Q: The target is a bacterial periplasmic heavy metal sensor: MQQQRTIGLKPEQRTTITRAIQEFQTKVLDLQWQMQDETQRLTELLDKPAVDQTAALAQIDKLLAVERDVKRAHIGLLIQIKNNLTADQQARLRQVSSP

The starting antibody Fv, numbered sequentially along each chain, is: VH: DVQLQESGPSLVKPSQTLSLTCSVTGDSIFSLIWSWIRKFPGNRLEYMGFVINNIYTEYNPSLKSRISITRDTSKNQYYLDLNSVTTEDTATYYCANNNLVYWGQGTLVTVSA VL: DIVLTQSPATLSVTPGNSVSLSCRASQSIGNKLHWYQQKSHESPRLLIKYASSSVSGIPSRFSGSGSGTDFTLSINSVETEDFGMYFCQQSKELLPTFGGGTKLEIK

A: All structures and binding outcomes here are computed predictions rather than measurements.

Q: Writing H: for the heavy chain, L: for the light chain and no prefix for the target, could L:Ser54 to Leu with L:Val55 to Trp weaken the interaction?

A: Unlikely; the pair is predicted to strengthen it. L:Val55 touches only target Trp33, whereas the broad tryptophan ring also reaches Leu29 and Gln32, plausibly burying more of that helix. L:Ser54 has no stable contact, and its replacement just grazes Trp33. This variant becomes the parent sequence.

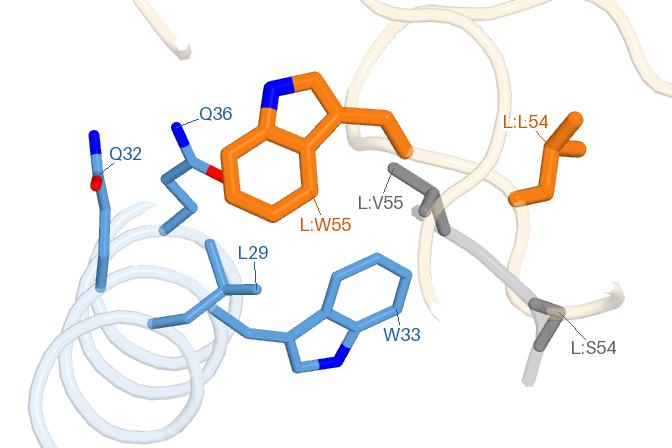
L:Val55 to Trp and L:Ser54 to Leu beside target Leu29, Gln32 and Trp33, with old side chains gray, new ones orange and target residues blue. In every panel, a dashed line is a polar contact in that particular model; the description keeps to bonds found in a majority of the models.

Q: Should I worry about H:Leu32 to Phe with L:Leu94 to Phe?

A: Yes, binding is predicted to worsen. H:Phe32 keeps target His74 but trades Phe24 for Ile75 and Leu78, while nearby H:Phe30 loses Val28, Leu31 and Val70. Either residue at L:94 meets Thr18 and Ile21. The bulkier heavy-chain ring may displace its loop, though neither mutation is tested alone.

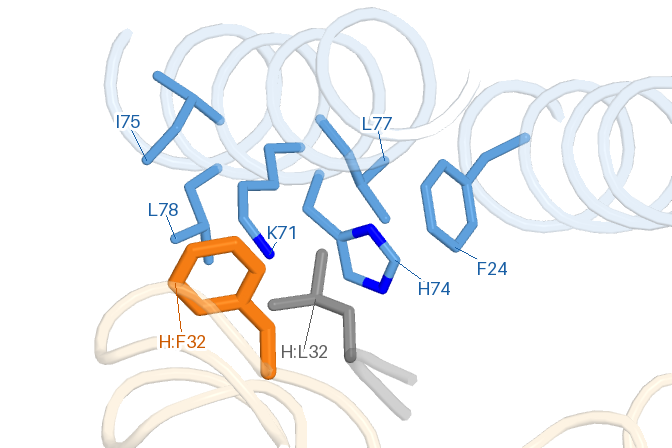
H:Leu32 to Phe among target Phe24, His74, Ile75 and Leu78.

Q: Does H:Asn99 to Gly with L:Trp55 to Met leave binding intact?

A: No, it impairs predicted binding. Glycine gives up the asparagine's hydrogen bonds to target Gln25 and its packing against Gln25 and Leu29. Methionine only brushes Trp33 and Gln36, where tryptophan covers Leu29, Gln32 and Trp33. Either loss could matter.

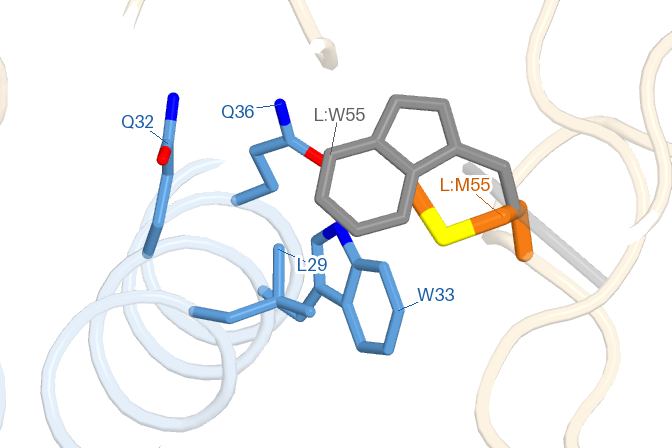
L:Trp55 to Met near target Leu29, Gln32, Trp33 and Gln36.

Q: For H:Phe50 to Leu with H:Asn54 to Ile, which way does binding move?

A: Sharply downward, in the prediction. H:Phe50 rests against target Ile21, but leucine merely skims Gln25. H:Ile54 gains contact with Ser97. The antibody shifts, adding H:CDR3 contacts while H:Ile29 loses its backbone hydrogen bond to His74 and H:Phe30 leaves Val28 and Leu31.

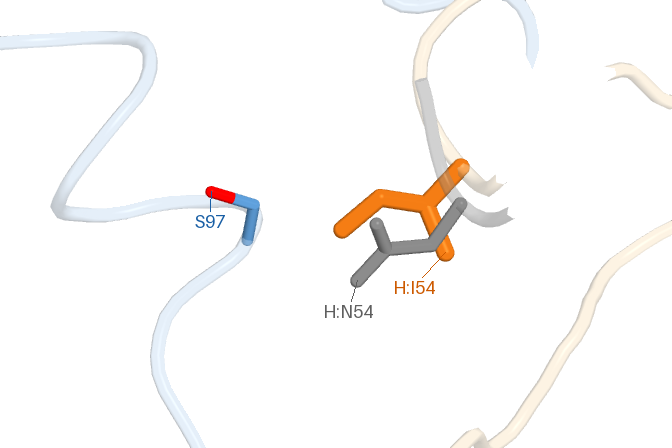
H:Asn54 to Ile near target Ser97, with the old binder overlaid on the new pose.

Q: Is H:Ile29 to Arg with H:Ile55 to Leu worth pursuing?

A: Yes, it is expected to bind better. Arginine replaces simple packing against target Glu67 with a salt bridge and keeps the backbone hydrogen bond to His74. Leucine, branching farther from the backbone than isoleucine, reaches Ile81 as well as Leu78. Either could help, although L:Lys49 loses contact with Trp33. Both join the parent sequence.

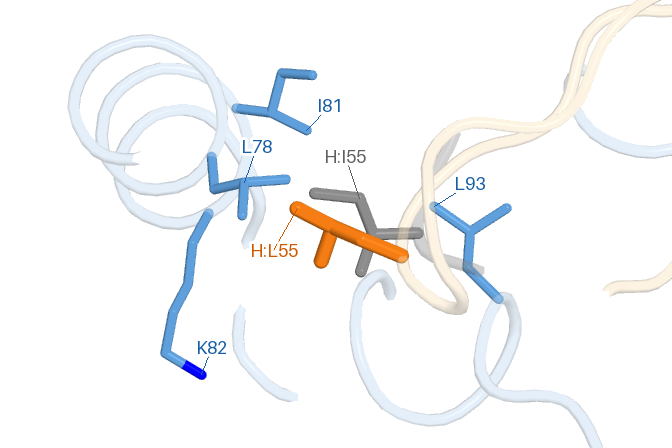
H:Ile55 to Leu beside target Leu78, Ile81, Lys82 and Leu93.

Q: Could L:Ser56 to Val with L:Ser91 to Val weaken the interaction?

A: Unlikely; modelled binding strengthens. L:Val56 exchanges a hydrogen bond to target Gln36 for packing against Trp33 and Gln36, while L:Val91 loses the backbone hydrogen bond to Gln22. Elsewhere, H:Val101 meets Gln32, H:Tyr102 hydrogen-bonds to Gln36 and L:Lys49 forms a salt bridge with Asp30. These gains appear to outweigh the losses, and both mutations carry forward.

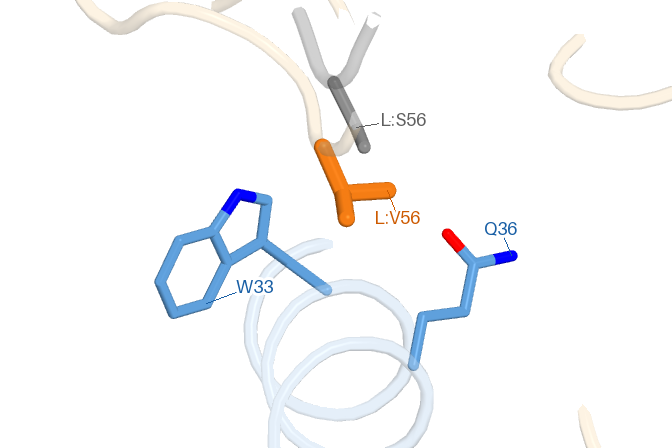
L:Ser56 to Val beside target Trp33 and Gln36.

Q: Might H:Asn99 to Phe with H:Val101 to Met wreck binding?

A: Yes, binding is predicted to worsen greatly. Phenylalanine still lies against target Gln25 and Leu29, but its ring cannot reproduce the asparagine's hydrogen bond to the Gln25 backbone. Methionine keeps Gln32 and adds Leu29. The lost bond or the added bulk may be responsible.

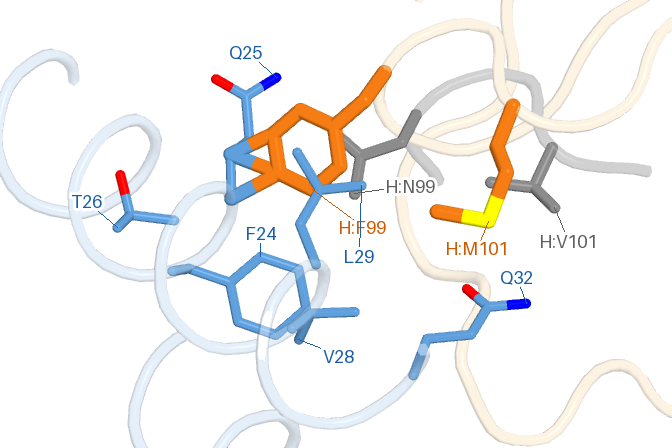
H:Asn99 to Phe and H:Val101 to Met near target Gln25, Leu29 and Gln32.

Q: Does combining H:Arg29 to Gly, H:Leu32 to Tyr and L:Val56 to Leu leave binding intact?

A: No, computed binding is impaired. Glycine removes the salt bridge to target Glu67. Tyrosine keeps Phe24 and His74 but exchanges Leu77 and Leu78 for Val70. L:Leu56 extends to Asp37, and H:Asn53 gains a hydrogen bond to His74, apparently without compensating.

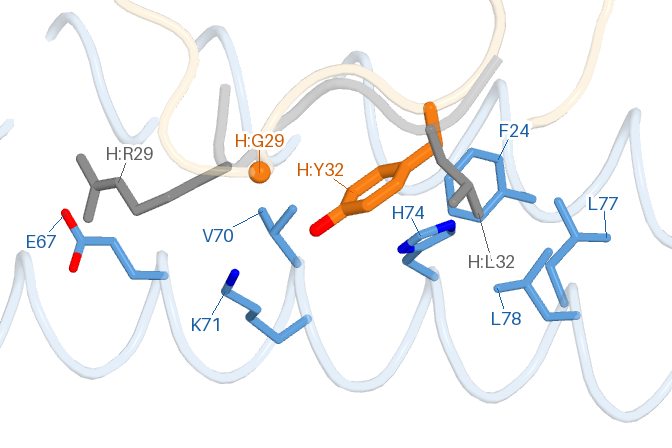
H:Leu32 to Tyr and H:Arg29 to Gly near target Phe24, Glu67, Val70 and His74.

Q: For H:Phe50 to Gly with L:Val91 to Leu, what is the direction of any change?

A: Downward: predicted binding deteriorates. Glycine has no side chain to meet target Ile21, and H:Val101 loses Gln32. L:Leu91 offers only a glancing touch on Gln22, where valine has no stable contact. Removing the ring may leave a cavity.

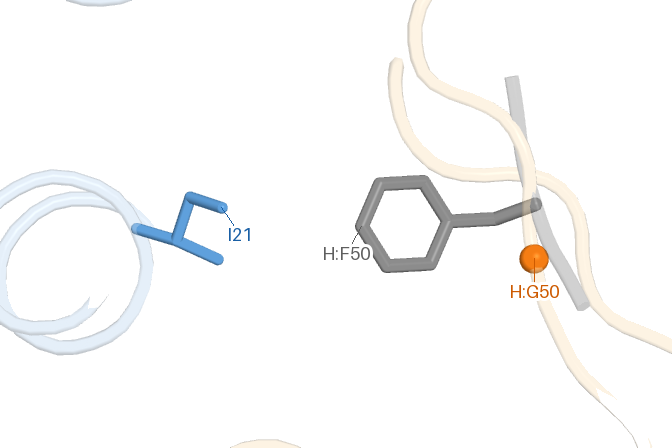
H:Phe50 to Gly near target Ile21.

Q: Is H:Tyr56 to Asn with L:Val91 to Thr worth pursuing?

A: No, it is predicted to bind far worse. Tyrosine covers a hydrophobic patch of target Leu9, Ile17, Ile21 and Ile81. Small, polar asparagine seems poorly suited to it, meeting only Ile21 and Met1. L:Thr91 gains Leu29, but H:Leu55 loses Ile81 and H:Asn99 loses its hold on Gln25.

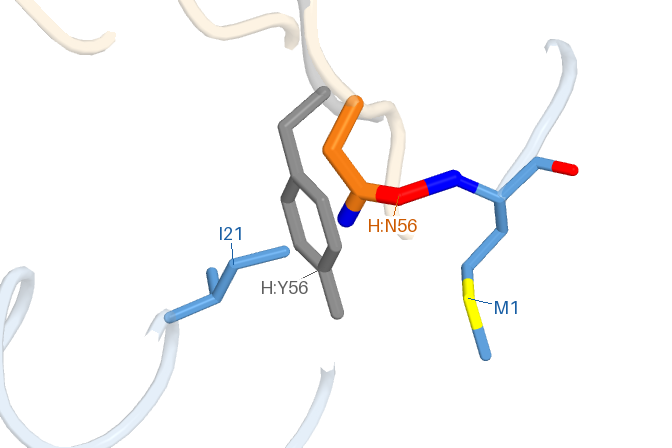
H:Tyr56 to Asn near target Met1 and Ile21, with the old binder overlaid on the new pose.

Q: Could H:Arg29 to His, H:Tyr56 to Trp and H:Thr57 to Leu together weaken the interaction?

A: Unlikely; they are expected to strengthen it. Tryptophan retains tyrosine's hydrophobic partners and adds target Leu93. Leucine settles against Val96 and Ser97, whereas threonine hardly reaches Gln4 and Arg5. H:Asn54 gains hydrogen bonds to Ser97, and H:Thr70 meets Ser98. H:His29 has a backbone hydrogen bond to His74 but no Glu67 salt bridge, a loss the wider interface seems to offset. All three enter the parent sequence.

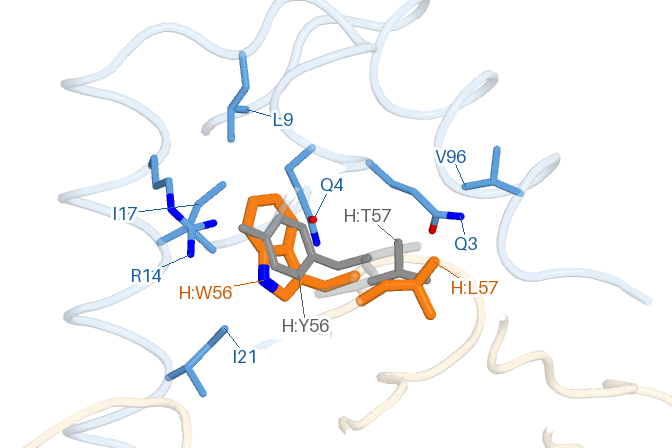
H:Tyr56 to Trp and H:Thr57 to Leu near target Leu9, Ile17, Ile21 and Val96.

Q: Should I worry about H:Ile33 to Glu with H:Glu58 to Arg?

A: Yes, predicted binding is much worse. H:Glu33 puts a charge where isoleucine lies against target Phe24 and Gln25, and the charge reversal at H:58 breaks the salt bridge with Arg14. Either could explain why the antibody sits differently, with the new glutamate against Leu29 and the arginine hydrogen-bonded to Gln25.

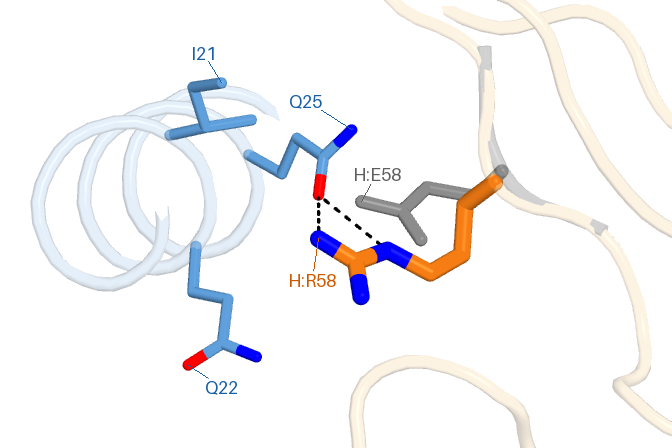
H:Glu58 to Arg near target Ile21, Gln22 and Gln25, with the old binder overlaid on the new pose.

Q: Does H:Phe50 to Trp with H:Val101 to Ser leave binding intact?

A: No, it severely impairs modelled binding. Tryptophan presses against target Ile21, which phenylalanine only grazes in this parent, and serine replaces packing against Gln32 with a hydrogen bond. However, H:Ile33 loses Phe24 and H:Asn54 loses hydrogen bonds to Ser97, suggesting that the cost lies in disturbed neighbours.

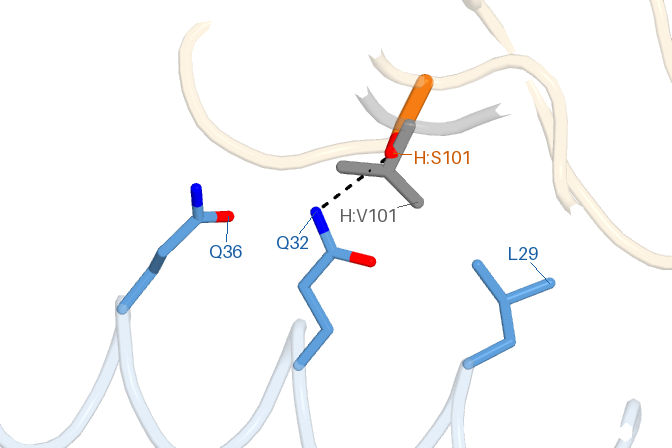
H:Val101 to Ser near target Leu29, Gln32 and Gln36.

Q: For H:Tyr102 to His with L:Leu54 to Val, which way does binding move?

A: Neither way: predicted binding stays about the same. Histidine preserves tyrosine's hydrogen bond to target Gln36. L:Leu54 makes a backbone hydrogen bond to Trp33 in this parent, while valine keeps only a faint contact. The parent sequence stays unchanged.

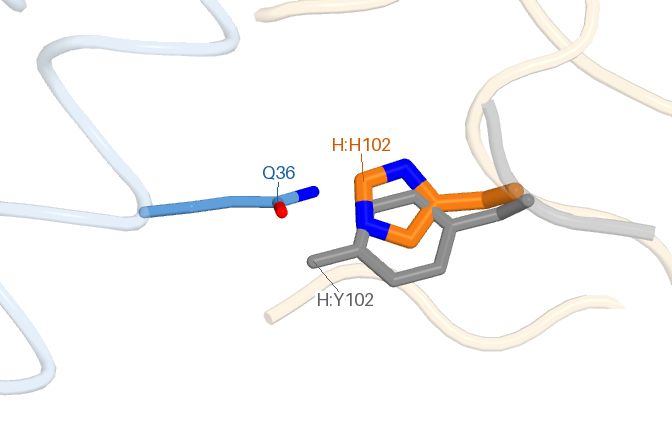
H:Tyr102 to His beside target Gln36.

Q: Is H:Phe50 to Ala with H:Tyr59 to Ser worth pursuing?

A: No, it is expected to bind far worse. Alanine loses only a light touch on target Ile21, and neither residue at H:59 holds the target, so direct contacts explain little. The antibody shifts, H:Asn54 loses hydrogen bonds to Ser97, and H:Leu55 trades Leu78 for Leu93. The rings may support the loop between them.

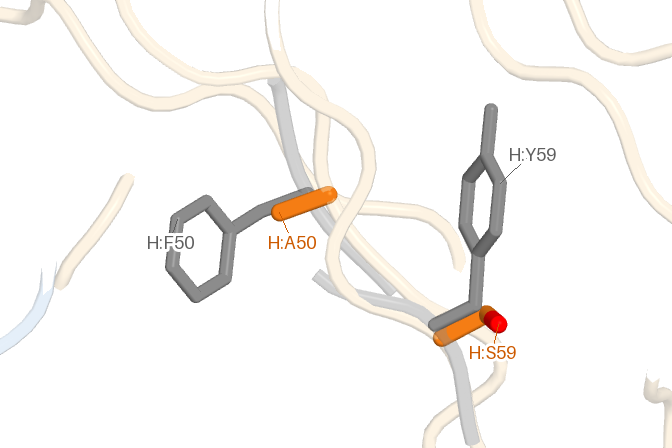
H:Tyr59 to Ser and H:Phe50 to Ala, with the old binder overlaid on the new pose and no target residue close enough to draw.

Q: Could H:Asn54 to Ser with H:Val101 to Trp weaken the interaction?

A: Yes, the predicted weakening is large. The shorter serine keeps target Arg94 but loses the hydrogen bonds to Ser97. Tryptophan meets Gln32 as valine does, yet H:Asn98 and H:Asn99 lose their hydrogen bonds to that residue, possibly through crowding.

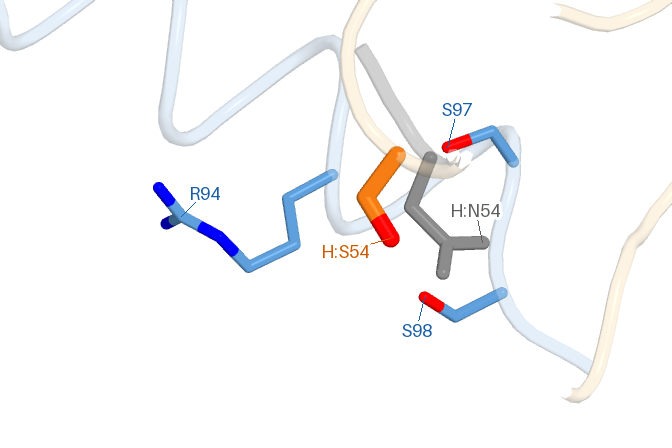
H:Asn54 to Ser near target Arg94, Ser97 and Ser98.

Q: Should I be concerned about H:Tyr59 to Lys with H:Asn97 to Leu?

A: Yes, binding is predicted to worsen. Lysine gains a marginal contact with target Met1, and leucine loses one with Gln32, so the effect is probably indirect. H:Asn54 and H:Arg71 lose hydrogen bonds to Ser97, despite extra packing by H:His29 and H:Phe30.

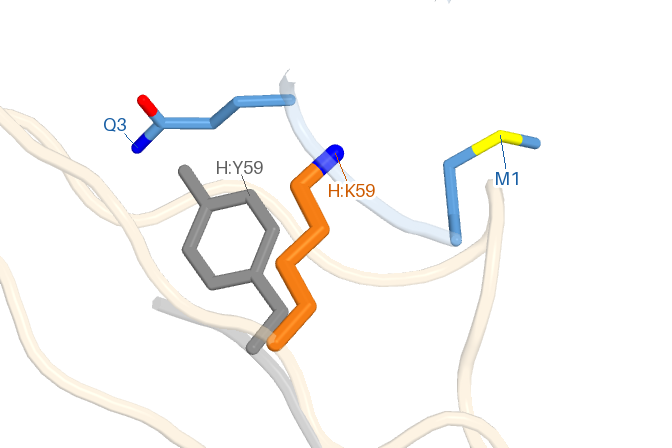
H:Tyr59 to Lys near target Met1 and Gln3.

Q: Which variant is best overall?

A: It carries H:Ile29 to His, H:Ile55 to Leu, H:Tyr56 to Trp, H:Thr57 to Leu, L:Ser54 to Leu, L:Val55 to Trp, L:Ser56 to Val and L:Ser91 to Val. It is predicted to bind far better than the start, with a confidently modelled interface.

Its sequence is: VH: DVQLQESGPSLVKPSQTLSLTCSVTGDSHFSLIWSWIRKFPGNRLEYMGFVINNLWLEYNPSLKSRISITRDTSKNQYYLDLNSVTTEDTATYYCANNNLVYWGQGTLVTVSA VL: DIVLTQSPATLSVTPGNSVSLSCRASQSIGNKLHWYQQKSHESPRLLIKYASSLWVGIPSRFSGSGSGTDFTLSINSVETEDFGMYFCQQVKELLPTFGGGTKLEIK

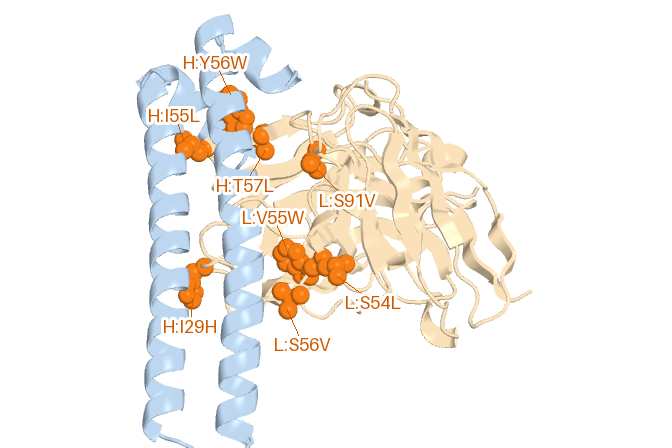
The whole final complex, with the target pale blue, the binder pale orange and side chains that differ from the start as orange spheres.

Q: What does this target want from a binder?

A: The predictions favor broad hydrophobic coverage, though individual roles are inferred because the mutations come in groups. A large aromatic at H:56 suits the patch around target Leu9, Ile17, Ile21 and Ile81, flanked by leucines at H:55 and H:57. L:Trp55 and a small hydrophobic side chain at L:56 suit the helix around Trp33, while aliphatic H:Leu32 and H:Ile33 cover Phe24.

They also favor matched polar partners: H:Glu58 with Arg14, L:Lys49 with Asp30, H:Asn99 with Gln25 and Gln32, and H:Asn54 with Ser97. Either tyrosine or histidine at H:102 can hydrogen-bond to Gln36.

They disfavor aromatics at H:32, shrinking H:56 or L:55, charging H:33 while reversing H:58, and replacing H:Asn54 or H:Asn99. H:Phe50 and H:Val101 also look best retained, since variants with larger and smaller side chains alike are predicted to bind worse.